Biochemist: Which surface does this nanobody cover on the Ig-like C2-type domain of human immunoglobulin superfamily member 10?

The target: PPLINGLYTNRTVIKATAVRHSKKHFDCRAEGTPSPEVMWIMPDNIFLTAPYYGSRITVHKNGTLEIRNVRLSDSADFICVARNEGGESVLVVQLEVL

The starting binder: EVQLLESGGGEVQPGGSLRLSCAASGFTISKYWMSWYRQAPGKQREWVSIILSSGVTKYAESVKGRFTISRDNAKNTLYLQMSSLRAEDTAVYYCARPNDKPDIYRPSDEDLYWGQGTLVTVKP

Structure prediction before any mutation:
């Protein structure tokens, strides 16, 4: 399975906080052979494949999720999935907005 | 040939429980993202829950804490354990598997293999 952020586990959970109206980013740098695809599963089950360029949300080509003008409604789980023929690795970000 | 066969639906009182099953054939269930969807009469189909190949699960806000998605890889079967059922849970429930096109933003009917469904009725 692919590595995410240099970690060789197929499932990682991190907790994060952000202040309302700020900008927050979460790295999801995937490595593997074959090169993995990276996507983020948003709280509302919308799948965003890198790269994605929205008004508040960017998924950078390198897999980093950026959330601008953070809202209380962004308090949720965001799931990064890195996937190739060899398997699937997942990063779960549990975001709490203050 | 990909086939999905849902079962376990029926009538239940409010507050009751049911377990839905989805027997899969033609593919290995643990290698796919498997989902449950539901469609109430006159409404659009809505996503209920997903289990990823890795085993990570996710739920729609309306069912979080009441429904549990799981699978039994030896039986090649997906499950949805439903509890604390409410009238608004009345719907035909479908299990679904994505086709082999992994880059969709939101799964649509055209992007999924899914079965004929099983009806869940929660009495008023």
């Amino acid at each position: 399975p692919p590595l995410i952020n240099g970690l060789y586990t197929n499932r990682t959970v991190i907790k994060a906080t952000a202040v309302r109206h700020s900008k927050k980013h979460f790295d999801c740098r995937a490595e593997g052979t074959p090169s993995p695809e990276v996507m983020w599963i948003m709280p509302d089950n919308i799948f965003l494949t890198a790269p994605y360029y929205g008004s508040r949300i960017t998924v950078h080509k390198n897999g980093t999720l950026e959330i601008r003008n953070v809202r209380l409604s962004d308090s949720a789980d965001f799931i990064c999935v890195a996937r190739n023929e060899g398997g699937e690795s997942v990063l779960v970000v549990q975001l709490e907005v203050l | 040939e990909v086939q999905l066969l849902e079962s376990g639906g029926g009538e239940v009182q409010p507050g009751g429980s049911l377990r839905l099953s989805c027997a899969a054939s033609g593919f290995t269930i643990s290698k796919y993202w498997m989902s449950w969807y539901r469609q109430a009469p006159g409404k659009q189909r809505e996503w209920v829950s997903i289990i990823l190949s890795s085993g990570v699960t996710k739920y729609a806000e309306s069912v979080k804490g009441r429904f549990t998605i799981s699978r039994d890889n030896a039986k090649n079967t997906l499950y949805l354990q439903m509890s604390s059922l409410r009238a608004e849970d009345t719907a035909v429930y479908y299990c679904a598997r994505p086709n082999d096109k992994p880059d969709i933003y939101r799964p649509s009917d055209e992007d999924l293999y899914w079965g004929q469904g099983t009806l869940v009725t929660v009495k008023p």

Structural biologist: Mostly strands, where the target's hydrophobic Met39, Ile41, Phe47, Ile79 and Val90 lie alongside charged Arg11, Asp77 and Glu88. Numbering is sequential, without an antibody scheme. All structures and outcomes here are computed, so real binding may differ. Changed residues are always the binder's, and their contact partners the target's. Each step is compared with the working design, the best so far.

Biochemist: What does Arg106Thr do? This CDR3 arginine grazes Asp44 and Ile46.

Structural biologist: Predicted binding is weaker. Threonine makes no lasting contact, and binder Trp33 stops packing against Glu88. Arginine's reach or charge may help.

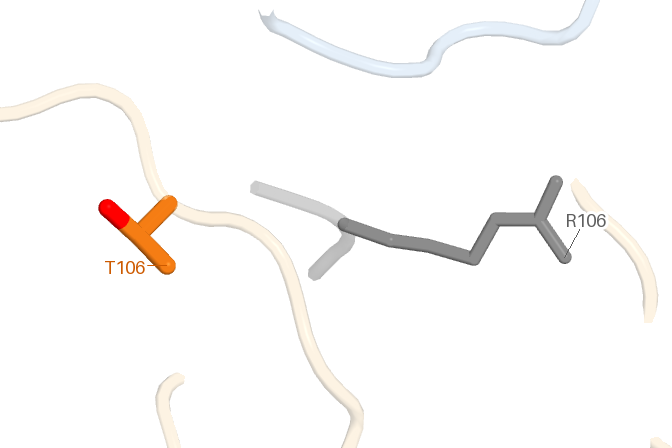
Arg106Thr, old binder overlaid on the new pose: old side chains are gray, new ones orange, and target residues, when near enough to show, blue. Each close-up shows one of several predicted models, with close polar atoms joined by dashes; the description keeps to bonds found in a majority of the models.

Biochemist: And Ser53Leu, in CDR2? Serine brushes Glu88.

Structural biologist: Predicted binding is essentially unchanged. Leucine packs against Glu88 and bonds to it through its backbone, perhaps offset by binder Lys58 losing its hydrogen bond to Pro43. Serine stays.

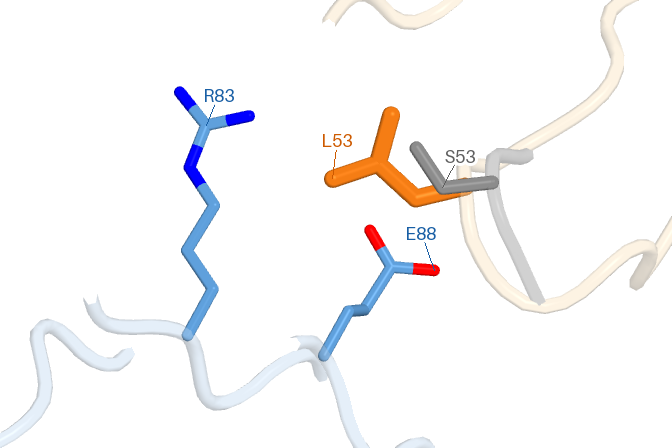
Ser53Leu beside target Arg83 and Glu88.

Biochemist: Ser54Tyr? This CDR2 serine hydrogen-bonds to Arg11 and Glu88.

Structural biologist: A large predicted loss. No reliable pose emerges; the ring may be hard to accommodate in this setting.

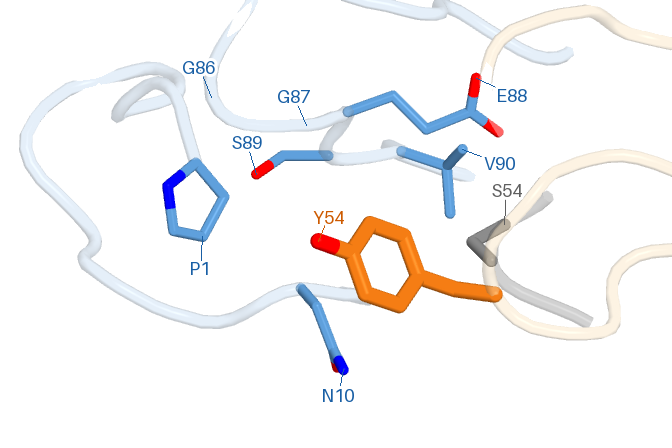
Ser54Tyr with target Asn10, Glu88 and Val90.

Biochemist: What about Trp33Tyr, Ser53Leu and Ser54Thr together? Both serines meet Glu88, while CDR1's tryptophan covers Met39, Phe47, Val81, Arg83 and Glu88.

Structural biologist: Predicted binding is stronger, making this the working design. Tyr33 keeps Met39, Phe47 and a Glu88 hydrogen bond, Leu53 rests against Glu88, and Thr54 reaches Val90, plausibly through its extra methyl. No single change can be credited.

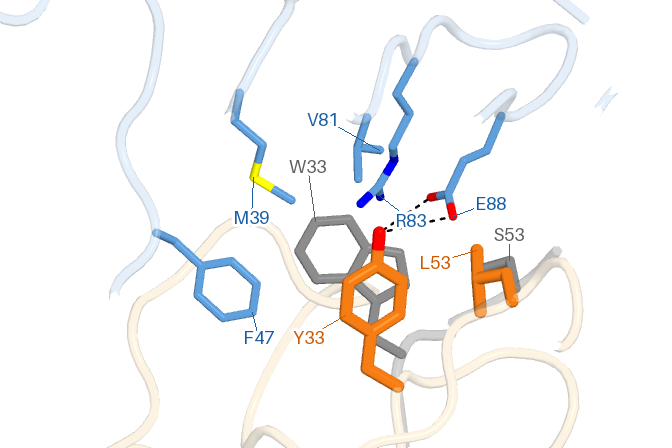
Trp33Tyr and Ser53Leu with target Met39, Phe47 and Glu88.

Biochemist: Thr54Tyr with Lys58His? Threonine touches Arg11, Glu88 and Val90; the CDR2 lysine lies against Ile41, Pro43 and Ile79, bonding to the Met42 and Asp77 backbones.

Structural biologist: A predicted gain, and both carry forward. Tyr54 contacts Asn10, Arg11 and Glu88. His58 keeps the Met42 bond and nestles against Pro43, Asp77 and Ile79, which may suit a compact ring, though this step cannot separate the changes.

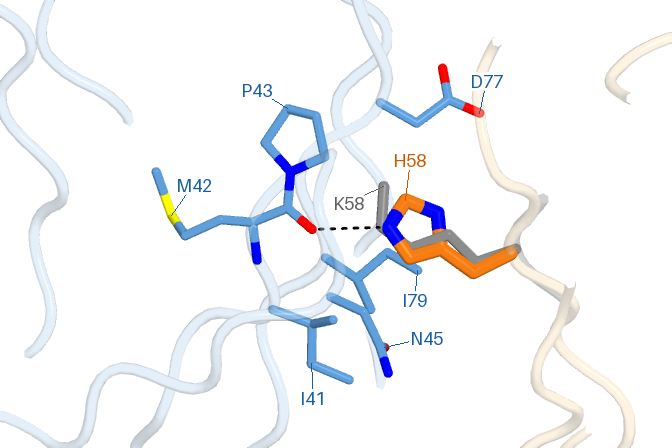
Lys58His among target Met42, Pro43, Asp77 and Ile79.

Biochemist: Ile50Val and Leu52Gly, in CDR2? Isoleucine skims Asn45 and Phe47; leucine sits against Ile41 and Val90.

Structural biologist: They are predicted to diminish binding sharply. The binder cannot be placed confidently, possibly because both changes remove hydrophobic bulk.

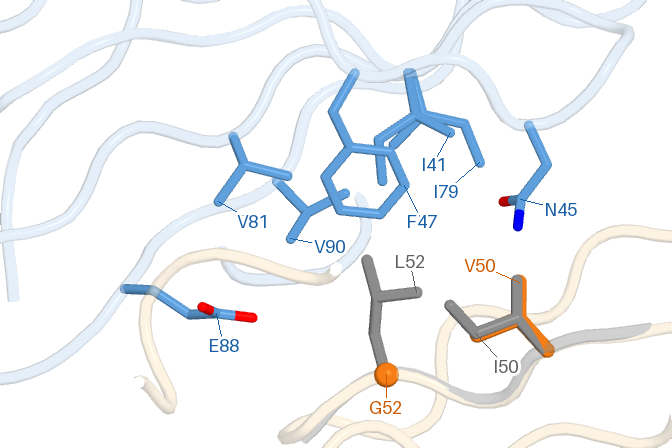
Leu52Gly and Ile50Val overlaid on the earlier pose, with target Ile41, Phe47 and Val90.

Biochemist: His58Lys with Tyr59Ile? Histidine bonds to Met42, and its neighbour just reaches Pro43.

Structural biologist: Weaker predicted binding. Lys58 bonds to Asp77's backbone instead, Ile59 has no stable partner, and binder Trp47 loses Asp44. The fit around that target loop may suffer.

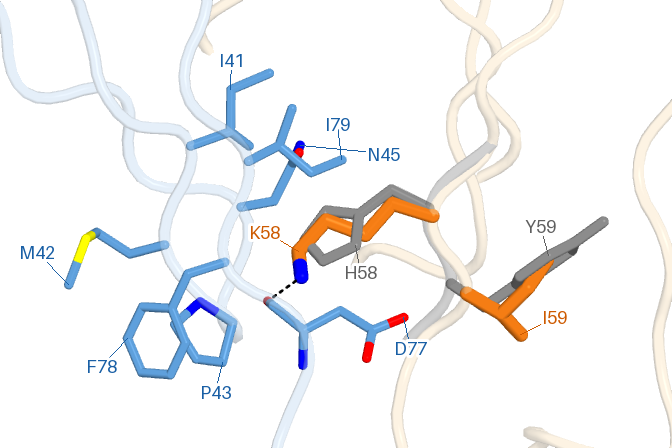
His58Lys and Tyr59Ile near target Pro43, Asp77 and Ile79.

Biochemist: His58Thr plus Tyr105Phe? Histidine touches Met42, Pro43, Asp77 and Ile79; the CDR3 tyrosine leans on Phe47.

Structural biologist: Predicted binding is much weaker. Phe105 contacts Met39 and Phe47, but Thr58 retains only Ile79, suggesting it is too short to span the site.

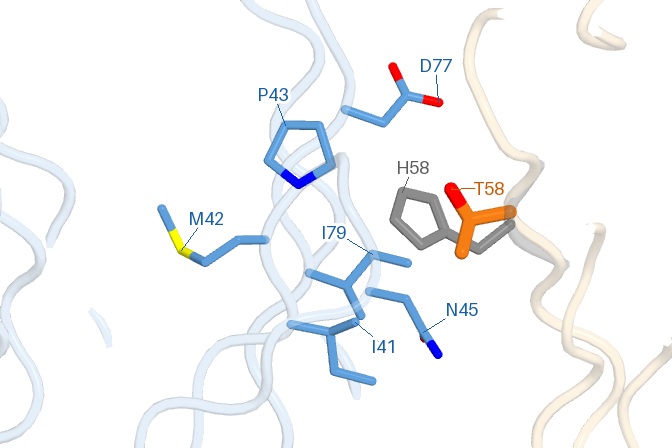
His58Thr with target Met42, Pro43 and Ile79.

Biochemist: Tyr33Trp, His58Lys and Leu112Ala? Tyrosine contacts Phe47 and Glu88, histidine holds Met42, and CDR3's leucine has no regular partner.

Structural biologist: The predicted loss is large. The pose shifts: Trp33 covers more surface and Lys58 bonds to Asn45, but binder Leu52 leaves Ile41 and Val90. That lost packing may outweigh the additions.

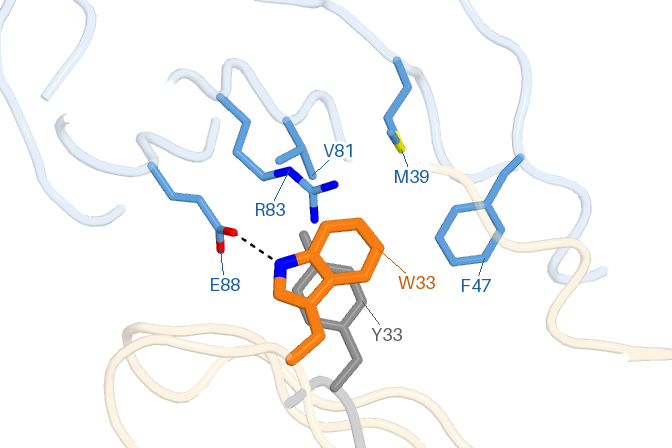
Tyr33Trp with target Phe47, Arg83 and Glu88.

Biochemist: Suppose Tyr33Trp, at that Phe47 and Glu88 site, accompanies Asp103Glu? The CDR3 aspartate's backbone bonds to Arg83.

Structural biologist: That is predicted to diminish binding. Trp33 adds Met39, Ile41 and Val81, while Glu103 only grazes Arg83 and Glu85. The missing bond could matter, as could tryptophan's bulk.

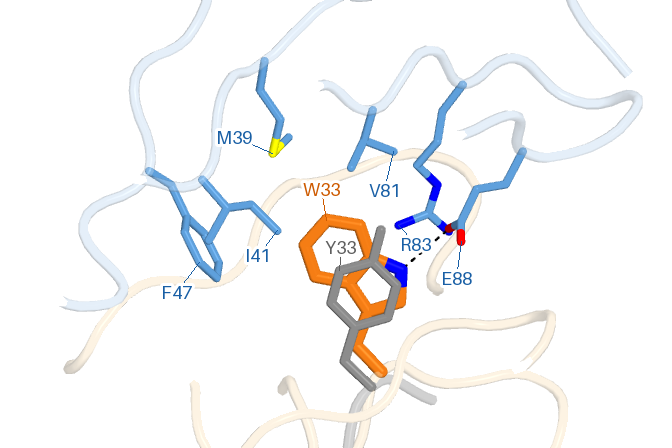
Tyr33Trp with target Met39, Ile41 and Val81.

Biochemist: And Asp103Gln alone, at the same Arg83 contact?

Structural biologist: A predicted loss. Glutamine merely brushes Phe47, and the Arg83 bond disappears. Shorter aspartate may position the loop's backbone better.

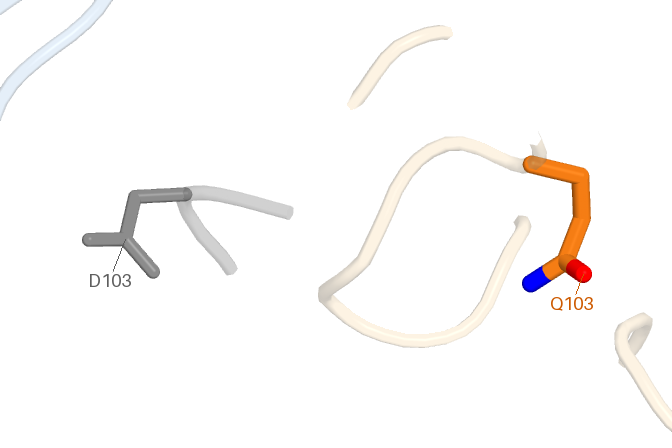
Asp103Gln, with the old binder overlaid on the new pose.

Biochemist: Ile50His and Tyr105Met? Isoleucine lightly touches Asn45 and Phe47, and tyrosine rests on Phe47.

Structural biologist: Predicted binding is far weaker, with no dependable pose to explain it. Added polarity and a lost aromatic ring near Phe47 are both possible causes.

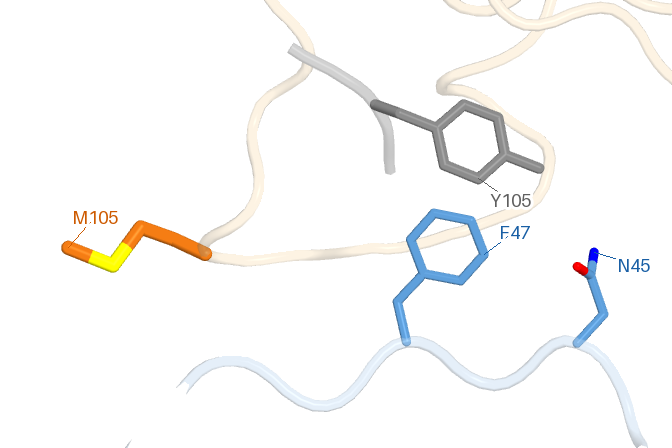
Tyr105Met overlaid on the earlier pose, with target Asn45 and Phe47.

Biochemist: Tyr105Phe by itself, beside Phe47?

Structural biologist: Predicted binding holds level, and tyrosine stays. Phenylalanine packs against Thr49 instead, so the hydroxyl seems dispensable. That implicates His58Thr in their earlier pairing.

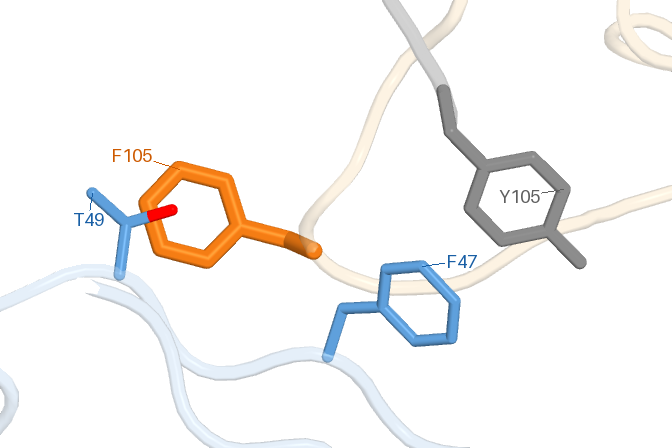
Tyr105Phe with target Phe47 and Thr49, old binder overlaid on the new pose.

Biochemist: His58Arg, Tyr59Val and Tyr105Leu? Their current partners include Met42, Pro43 and Phe47, respectively.

Structural biologist: A steep predicted loss. Arg58 bonds to the Met42 and Asp77 backbones but lacks Pro43 packing, Val59 disengages, and Leu105 only skims Met39 and Thr49. Hydrogen bonding apparently cannot replace the lost packing.

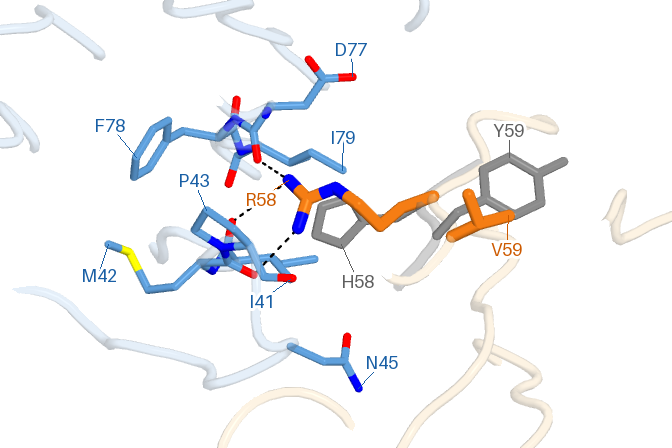
His58Arg and Tyr59Val near target Met42, Pro43 and Asp77.

Biochemist: Ile104Lys and Pro107Met, in CDR3? Isoleucine grazes Arg83; proline lies against Phe47.

Structural biologist: Predicted binding is about the same, so neither is kept. Met107 preserves the Phe47 contact and Lys104 finds no lasting partner, probably sacrificing little.

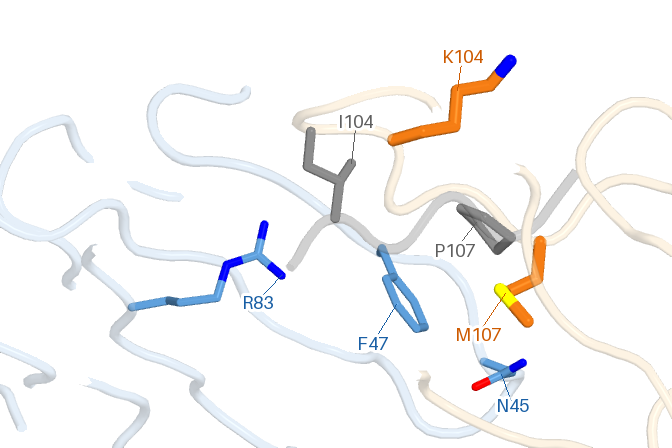
Pro107Met and Ile104Lys with target Asn45, Phe47 and Arg83.

Biochemist: Tyr54Thr? Tyrosine touches Asn10 and Glu88, with a backbone bond to Arg11.

Structural biologist: It is predicted to boost binding and joins the working design. Threonine keeps Arg11 and Glu88 and trades Asn10 for Val90, probably a snugger fit. This also isolates Lys58His as the helpful half of its pairing with Thr54Tyr.

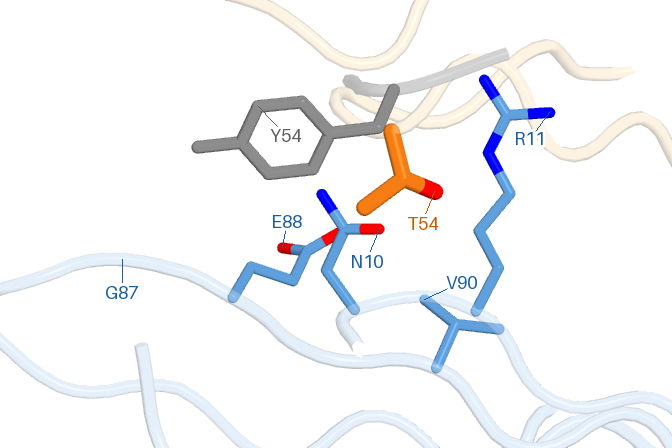
Tyr54Thr with target Arg11, Glu88 and Val90.

Biochemist: Tyr33Trp, His58Lys and Arg106Leu? Tyrosine contacts Met39, Phe47 and Glu88; histidine and arginine bond to the Met42 and Asn45 backbones, respectively.

Structural biologist: Much weaker predicted binding. Trp33 adds Ile41 and Val81, Lys58 bonds to Pro43 instead, and Leu106 only brushes Phe47. Losing the Met42 and Asn45 bonds may contribute.

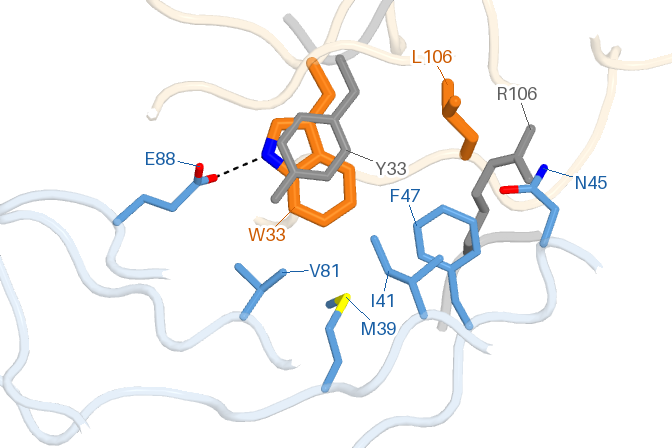
Tyr33Trp and Arg106Leu with target Asn45, Phe47 and Glu88.

Biochemist: Ile50Leu, Leu52Arg and Ile104Asn? Ile50 skims Asn45 and Phe47, Leu52 meets Ile41, and Ile104 now has no consistent contact.

Structural biologist: A large predicted loss, without a trustworthy pose. Placing a charge against hydrophobic Ile41 is a plausible but unisolated cause.

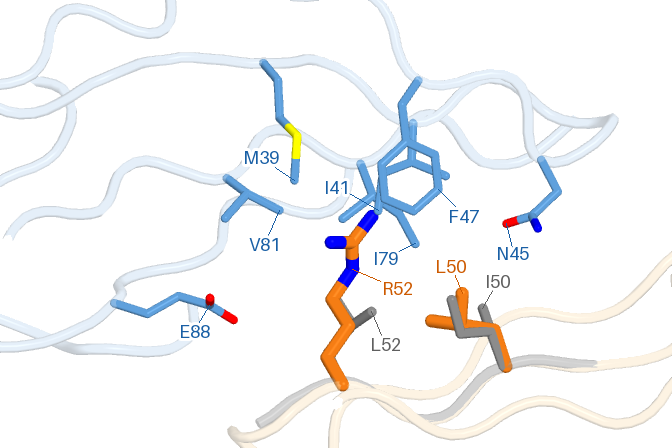
Leu52Arg and Ile50Leu overlaid on the earlier pose, with target Ile41, Phe47 and Ile79.

Biochemist: Which design comes out best?

Structural biologist: The one carrying Trp33Tyr, Ser53Leu, Ser54Thr and Lys58His, with far stronger predicted binding than the start and a confidently modelled interface.

Its sequence: EVQLLESGGGEVQPGGSLRLSCAASGFTISKYYMSWYRQAPGKQREWVSIILLTGVTHYAESVKGRFTISRDNAKNTLYLQMSSLRAEDTAVYYCARPNDKPDIYRPSDEDLYWGQGTLVTVKP

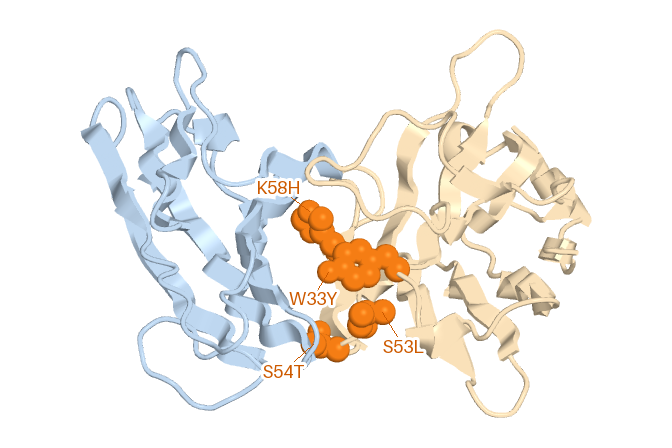
The final complex, target pale blue and binder pale orange, with side chains that differ from the start as orange spheres.

Biochemist: So what does this target want from a binder?

Structural biologist: The predictions most clearly favor histidine at binder position 58, bonding to the target's Met42 backbone amid Pro43, Asp77 and Ile79, and small threonine at 54, against Arg11, Glu88 and Val90. Binder Tyr33 combines aromatic packing on Met39 and Phe47 with a Glu88 hydrogen bond, though its advantage over tryptophan is never isolated.

The binder's hydrophobic Leu52 and Val56 cover Ile41 and Val90, while its framework Trp47 meets Asp44 and Asn45, and Lys64 forms a salt bridge with Asp77. Arg106 and Asp103 are worth keeping in CDR3, and position 105 accepts tyrosine or phenylalanine.

The predictions disfavor tyrosine at 54, along with combinations that replace His58, or that shrink or add polarity to positions 50 and 52. A longer list of contacts does not by itself mean stronger predicted binding.